# Nanobody substitutions against alanine-phosphoribitol ligase

A lone histidine stood out among the glutamates and aliphatic side chains of a mostly helical site on the target, alanine-phosphoribitol ligase from Bacillaceae (possibly a single domain of it). All structures and binding outcomes here were predicted, and none was checked by experiment.

Target sequence: MNKEEFIEVAKEIVESDKLELESSFKELGMDSTHVIELLIEYEVEYNIDILDDNLNLDDIKTLGDAYDYISKLVSTK

Starting nanobody: QVQLVESGGGLVQAGGSLRLSCAASGFTFPIVVMAWYRQAPGKEREWVAAIFIRRDIIKYADSVKGRFTISRDNAKNTVYLQMNSLKPEDTAVYYCYVAADQVYWGQGTQVTVSA

Folding the sequences together gives this model.
Amino acid sequence: MNKEEFIEVAKEIVESDKLELESSFKELGMDSTHVIELLIEYEVEYNIDILDDNLNLDDIKTLGDAYDYISKLVSTK
Amino acid sequence: QVQLVESGGGLVQAGGSLRLSCAASGFTFPIVVMAWYRQAPGKEREWVAAIFIRRDIIKYADSVKGRFTISRDNAKNTVYLQMNSLKPEDTAVYYCYVAADQVYWGQGTQVTVSA
């Protein structure tokens, strides 16, 4: 899964031009609805079930956490 | 309390049209995605069309592009799926999908397309 594309989507949702994988959602001003929107972008892109699993959003605190989780789901399909 | 009310399903001949509706109410968080999914018997659930509200982006699965149109009524928090040129392979239960602080699913409405 392309890291640069992932960051560009996240920038679009947050409306920021300064994001890194280490960036925390809290420090970026992202609430649960921003995180949900980001995850659904990839749920539809890859036709995978991200949000119906035992996903705990509290375990996803950075963009890197989200990237790693999604990449794992995509690679195991 | 969150409620999703789906309508518009039914039986139609191939080449026909149907319009699905889903009215969303009771949300305390902003709705960020409204979408339709479908599941045919013995198959995995698949997405059909989605609106990403904040960015005003609409996406379609390749299998429905040019035949299906997703739209939204801002005043009513209602999402629609206009399904034209229906084919037997479009036969499925269609689910309303609304995302805010979590994902909410409708109960599903049956669409059956006869040859």

Residues were numbered sequentially along each chain, not by an antibody scheme. In the starting model, the binder's CDR2 set F52 against target I40, E41 and V44, while its R54, R55 and K59 paired with glutamates. R54 also met the histidine, target H34. CDR1 lay against target T33, E37 and I40, and binder Y37 and Y97 hydrogen-bonded to target E43.

## 1. V32T

At first look, V32T seemed neutral for predicted binding. This CDR1 position rested against target E37 as either valine or threonine. The two share a branched shape, and the added hydroxyl apparently brought little by itself. The starting design remained the parent.

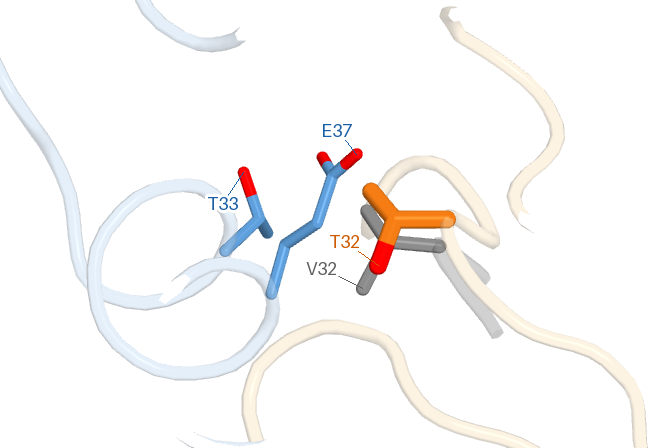
V32T near target T33 and E37, with the old side chain gray, the new one orange and target residues blue. Dashes in these pictures mark polar contacts in a single prediction; the text follows the consensus of the predictions, so the two can differ.

## 2. V33W and A100L

V33W with A100L was predicted to be highly unfavorable for binding. In the parent, V33 in CDR1 sat against target I40, and A100 in CDR3 grazed target S32, T33 and I36. The mutant could not be placed reliably and was dropped. Added bulk may have crowded the interface, but neither substitution could be blamed separately.

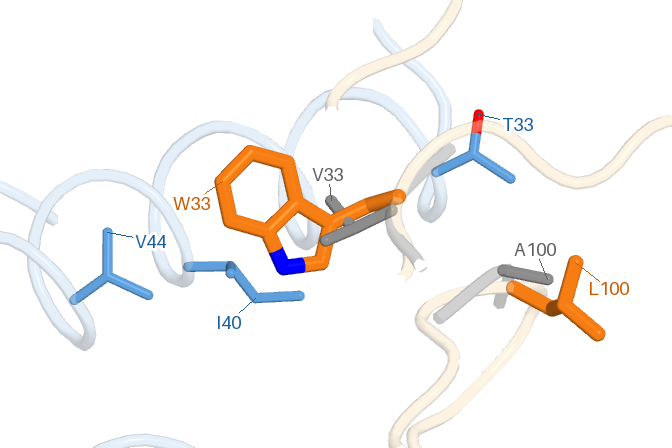
V33W and A100L laid onto the parent's pose, with target T33, I40 and V44.

## 3. I57L

With I57L, computed binding came out about equal to the parent's. I57 in CDR2 had no consistent partner, and leucine only brushed target E41. Moving a methyl branch probably mattered little at a position so loosely engaged, and isoleucine stayed.

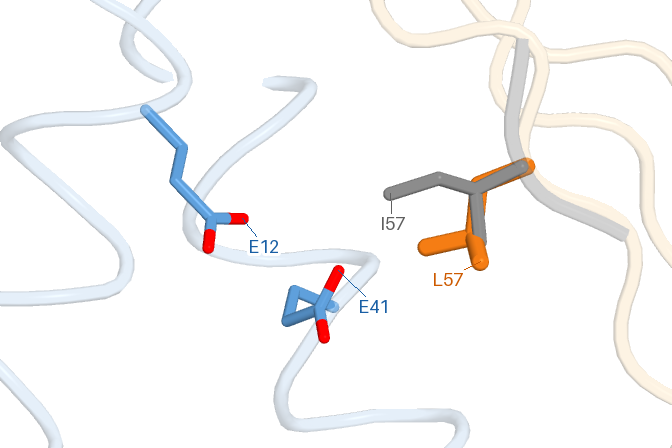
I57L near target E12 and E41.

## 4. F29I and V32T

There was reason to expect stronger binding from F29I with V32T. In CDR1, F29 had leaned on target T33 and V32 on target E37, whereas I29 and T32 met them only lightly, with T32 also grazing T33. Binder K59 gained a salt bridge to target E12, while binder P30 and R55 stopped packing against target T33 and E12, respectively.

Since V32T alone had been neutral, the gain likely came from F29I or from the combination, though the mostly lighter contacts did not clearly explain it. This mutant became the parent.

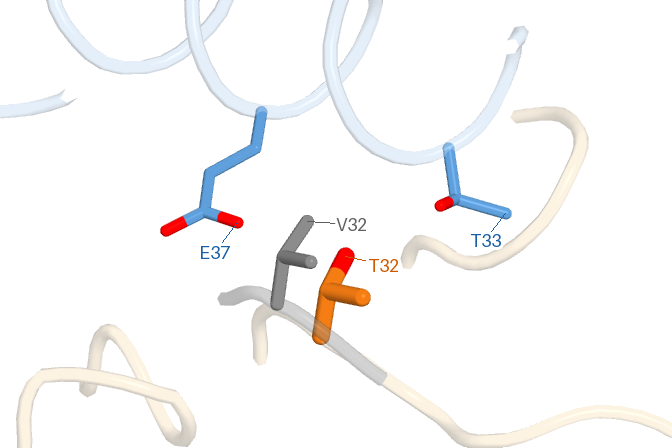
V32T beside target T33 and E37.

## 5. R54M

For R54M, the direction of predicted binding was steeply downward. R54 in CDR2 had hydrogen-bonded to target T33 and formed a salt bridge with target E37. Methionine offered a long side chain with neither the charge nor the hydrogen-bond donors, which probably explained why no dependable binding arrangement emerged. Arginine was kept.

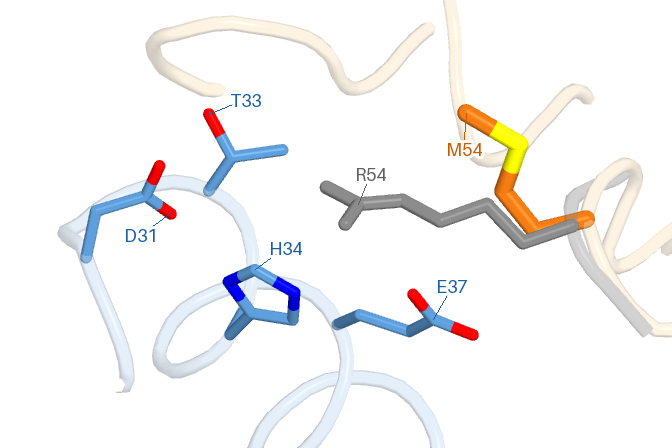
R54M among target D31, T33, H34 and E37.

## 6. V33R

V33R seemed to hurt predicted binding badly. The valine in CDR1 had made a hydrophobic contact with target I40, and with arginine the binder's placement became uncertain. Despite the nearby glutamates, this spot appeared to suit a compact nonpolar group better than a long charged one. The parent was unchanged.

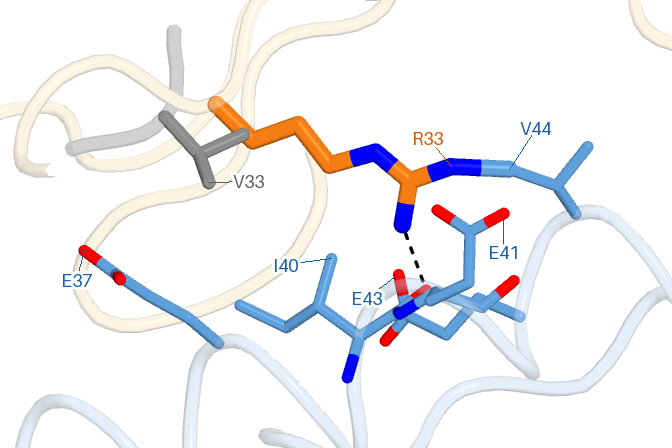
V33R with target E37, I40, E41, E43 and V44.

## 7. I57T

I57T had essentially no effect on modelled binding to the target. Neither isoleucine nor the smaller, more polar threonine held a lasting contact from this CDR2 position. Binder K59 lost its salt bridge to target E12 at no evident cost. The substitution was not carried forward.

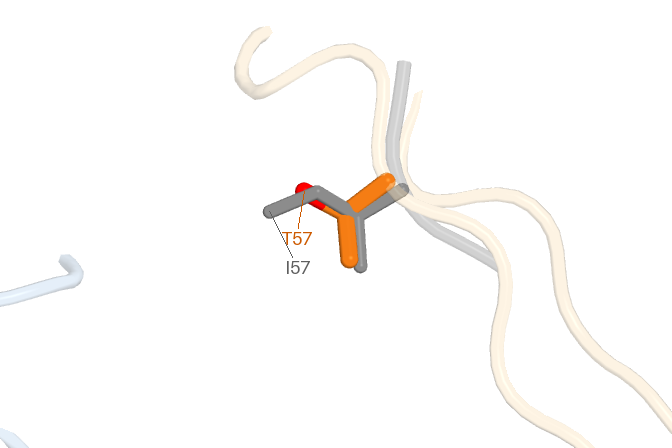
I57T, with no target residue close enough to be drawn.

## 8. T32K and A100L

With T32K and A100L, predicted binding came out far weaker than the parent's. T32 in CDR1 had skimmed target T33 and E37, and A100 in CDR3 had skimmed target S32, T33 and I36. The mutant had no trustworthy position on the target and was discarded. Either larger side chain might have lacked room, but this pairing could not show which.

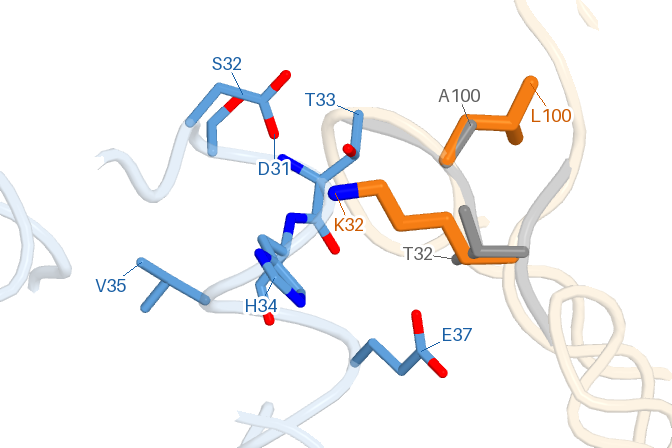
T32K and A100L laid onto the parent's pose, with target D31 through V35 and E37.

## 9. A100V and D101A

A100V with D101A was expected to make binding neither stronger nor weaker. Both CDR3 positions had lightly touched target S32, T33 and I36, and still did, except that V100 no longer reached S32. Binder K59 picked up packing against target V44. Removing a negative charge might have helped against so acidic a target, but the pair showed no net benefit and was not kept.

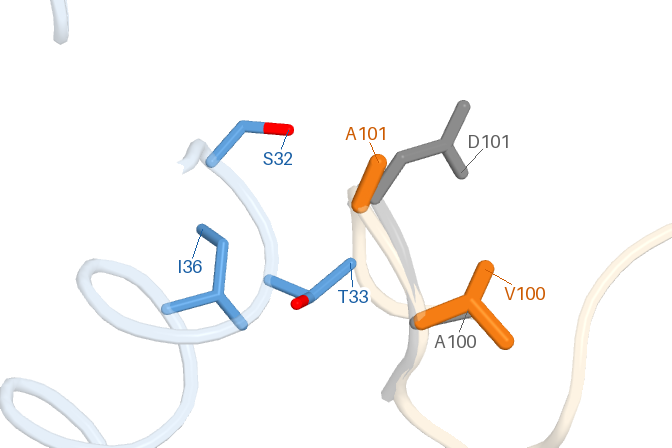
A100V and D101A near target S32, T33 and I36.

## 10. R55V

For R55V, predicted binding moved upward. R55 in CDR2 had formed salt bridges with target E12, E37 and E41 and rested on target I13, and valine kept only the I13 contact. Binder T32, F52 and I57 gained packing against target E37, I13 and E12, respectively. Binder Y37 and Y97 lost their hydrogen bonds to target E43, and binder V103 left target L51.

Exposed salt bridges often barely repay the cost of shedding water, and a compact hydrophobic residue may have let the loop settle around I13. This mutant became the parent.

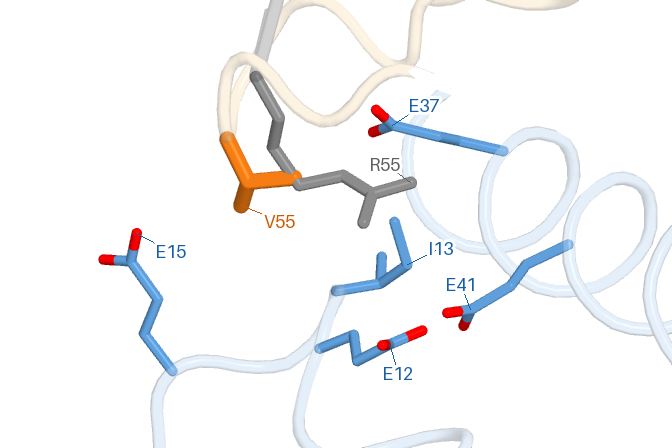
R55V with target E12, I13, E15, E37 and E41.

## 11. V55R and I57S

V55R with I57S appeared to hurt modelled binding. The restored CDR2 arginine kept the contact with target I13 and hydrogen-bonded to the backbone of target E12, but its earlier salt bridges did not return. Serine gave up the packing of I57 on E12.

Binder T32 and F52 lost their packing on target E37 and I13, and binder K59 lost its salt bridge to E12. Hydrogen bonds gained from binder Y37 and Y97 to target E43, and from binder R54 to the target T33 backbone, evidently did not compensate. Either substitution could have contributed, and neither was kept.

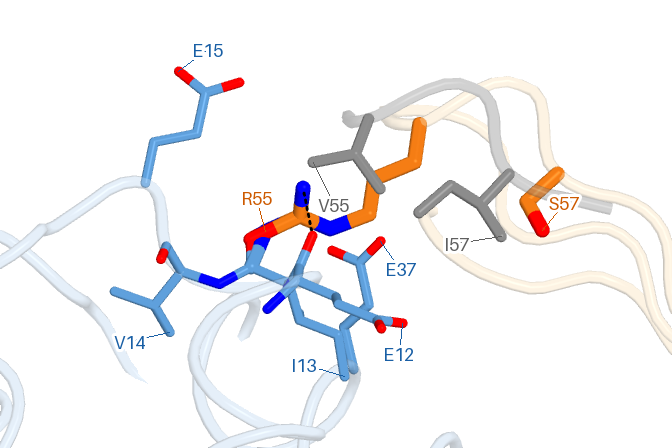
V55R and I57S near target E12, I13, V14, E15 and E37.

## 12. R54H

R54H was computed to be very unfavorable for binding. In this parent, the CDR2 arginine hydrogen-bonded to target H34 and the target I13 backbone, lay against H34 and E37, and formed a salt bridge with E37. Histidine managed only packing and a hydrogen bond with E37.

New hydrogen bonds from binder W47 to the target V44 backbone and from binder Y97 to target E43 did not rescue it. As with methionine, the loss suggested a need for arginine's combination of reach and charge, and R54 stayed.

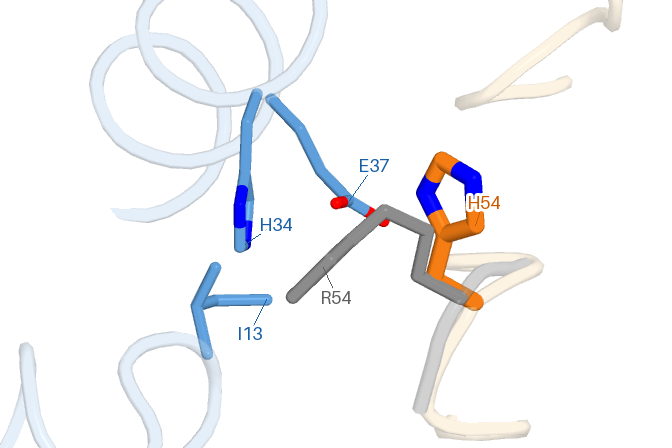
R54H beside target I13, H34 and E37.

## 13. I57L

With I57L, now alongside V55, predicted binding came out stronger than the parent's. Leucine lay against target E12 as isoleucine had, and the gains appeared elsewhere. Binder F52 packed against target E37, the backbone of binder I53 hydrogen-bonded to that glutamate, and framework W47 hydrogen-bonded to the target V44 backbone.

The same substitution had been neutral in mutant 3. Once position 57 touched the target, its shape could plausibly influence how all of CDR2 was seated. This mutant became the parent.

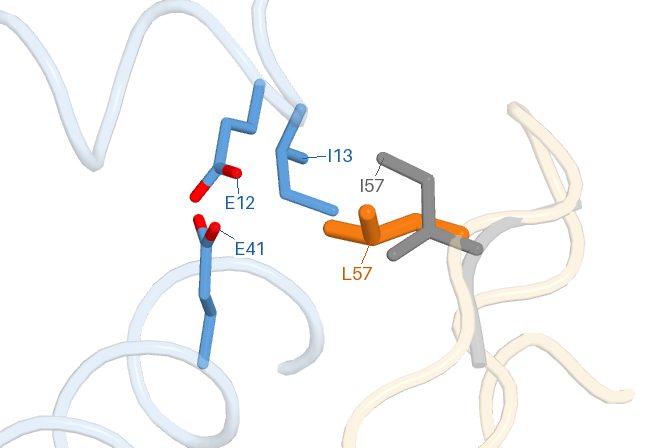
I57L with target E12, I13 and E41.

## 14. L57F

There was reason to expect much weaker binding from L57F. The leucine in CDR2 had rested on target E12, whereas phenylalanine found no stable partner and the binder adopted a different pose. A rigid ring may not have fitted the space that leucine occupied. The parent was retained.

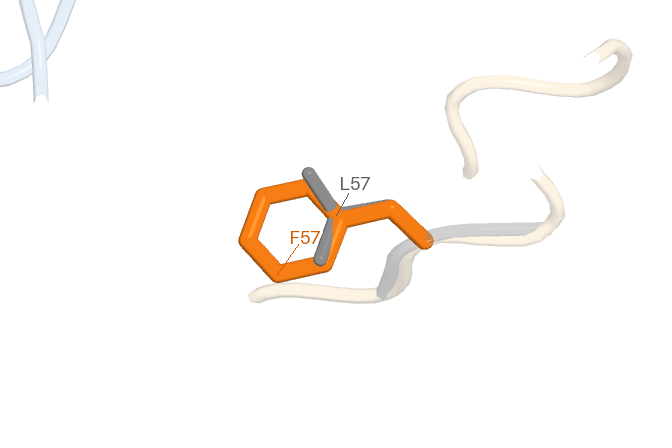
L57F, with the parent laid onto the mutant's pose and no target residue close enough to be drawn.

## 15. L57Y

For L57Y, computed binding pointed sharply downward. The binder again sat differently, and its residue 57 traded packing on target E12 for glancing contact with target I40 and E43. The similar result with phenylalanine implicated the aromatic ring more than the hydroxyl. Leucine stayed.

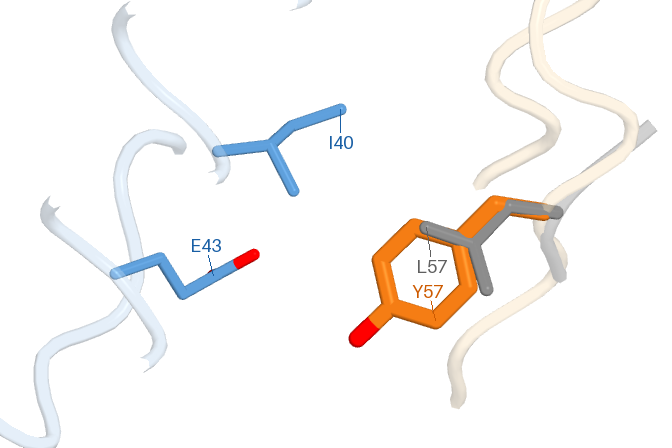
L57Y near target I40 and E43, with the parent laid onto the mutant's pose.

## 16. L57K and A99S

L57K with A99S seemed to do severe harm to predicted binding. K57 in CDR2 still lay against target E12, though without a salt bridge, and S99 in CDR3 grazed target I36 and I40 as alanine had. The losses centered on target E37, which gave up its packing with binder F52 and its hydrogen bonds to the backbone of binder I53 and R54.

Lysine may have unsettled CDR2, or serine's hydroxyl may have suited the neighboring isoleucines poorly. The effects could not be separated, and both substitutions were dropped.

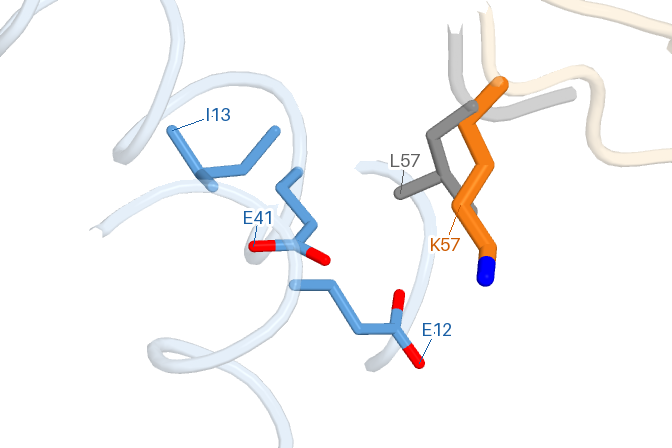
L57K beside target E12, I13 and E41.

## 17. T32K

T32K was predicted to be strongly unfavorable for binding. The CDR1 threonine had sat against target E37, and although lysine offered a complementary charge, no convincing complex formed in the model. Valine and threonine had both been tolerated, so the position probably needed a short side chain. T32K alone could thus have accounted for the result of mutant 8, leaving the effect of A100L unresolved. The parent was kept.

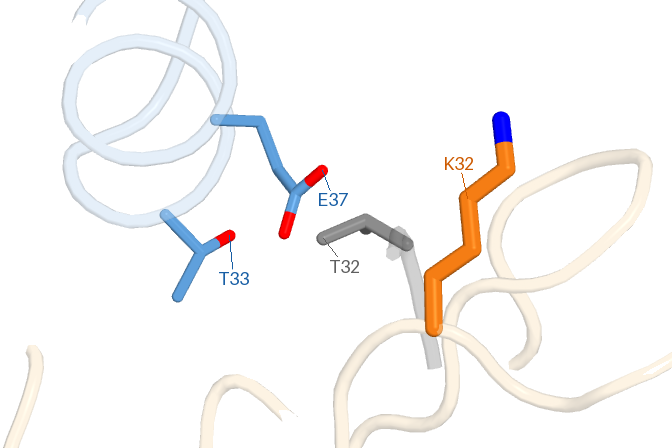
T32K near target T33 and E37.

## The final design and what the predictions favored

The best design was mutant 13, which carried F29I, V32T, R55V and I57L. It was predicted to bind far better than the starting nanobody, and its interface was modelled with confidence.

Final sequence: QVQLVESGGGLVQAGGSLRLSCAASGFTIPITVMAWYRQAPGKEREWVAAIFIRVDLIKYADSVKGRFTISRDNAKNTVYLQMNSLKPEDTAVYYCYVAADQVYWGQGTQVTVSA

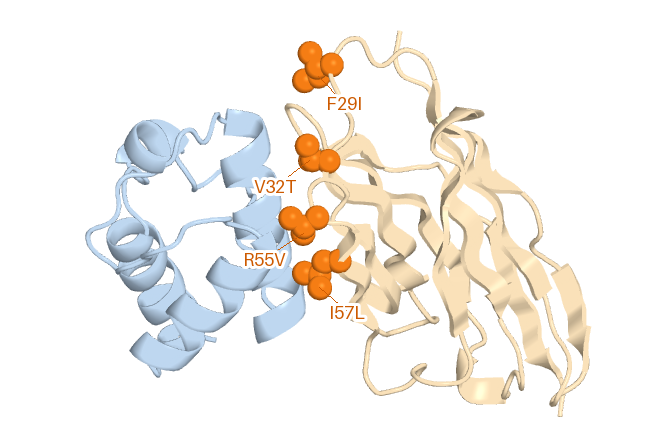
The final complex, with the target pale blue, the binder pale orange and the side chains changed by F29I, V32T, R55V and I57L as orange spheres.

The predictions favored an interface carried by CDR2 and centered on target E37, which accepted hydrogen bonds from the backbone of binder I53 and R54. Arginine was preferred at binder position 54, where it formed salt bridges with target D31 and E37, hydrogen-bonded to target T33 and lay against target H34. The aromatic binder F52 spanned target I13, E37, I40, E41 and V44, binder K59 paired with target E12, E41 and E45, and binder W47 and Y97 covered target V44 and I40, although these residues were never varied.

Around that core, the models preferred modest, uncharged side chains on the binder: threonine or valine at 32 against target E37, valine at 33 against E37 and I40, valine at 55 against I13, and leucine at 57 against E12. Isoleucine at 29 was favored in company with T32.

The predictions argued against replacing R54, placing an aromatic ring at 57, or putting long side chains at 32 and 33. They also argued against adding positive charge simply because the target was acidic. Charge was best kept at binder positions 54 and 59, with close-fitting neutral residues around them.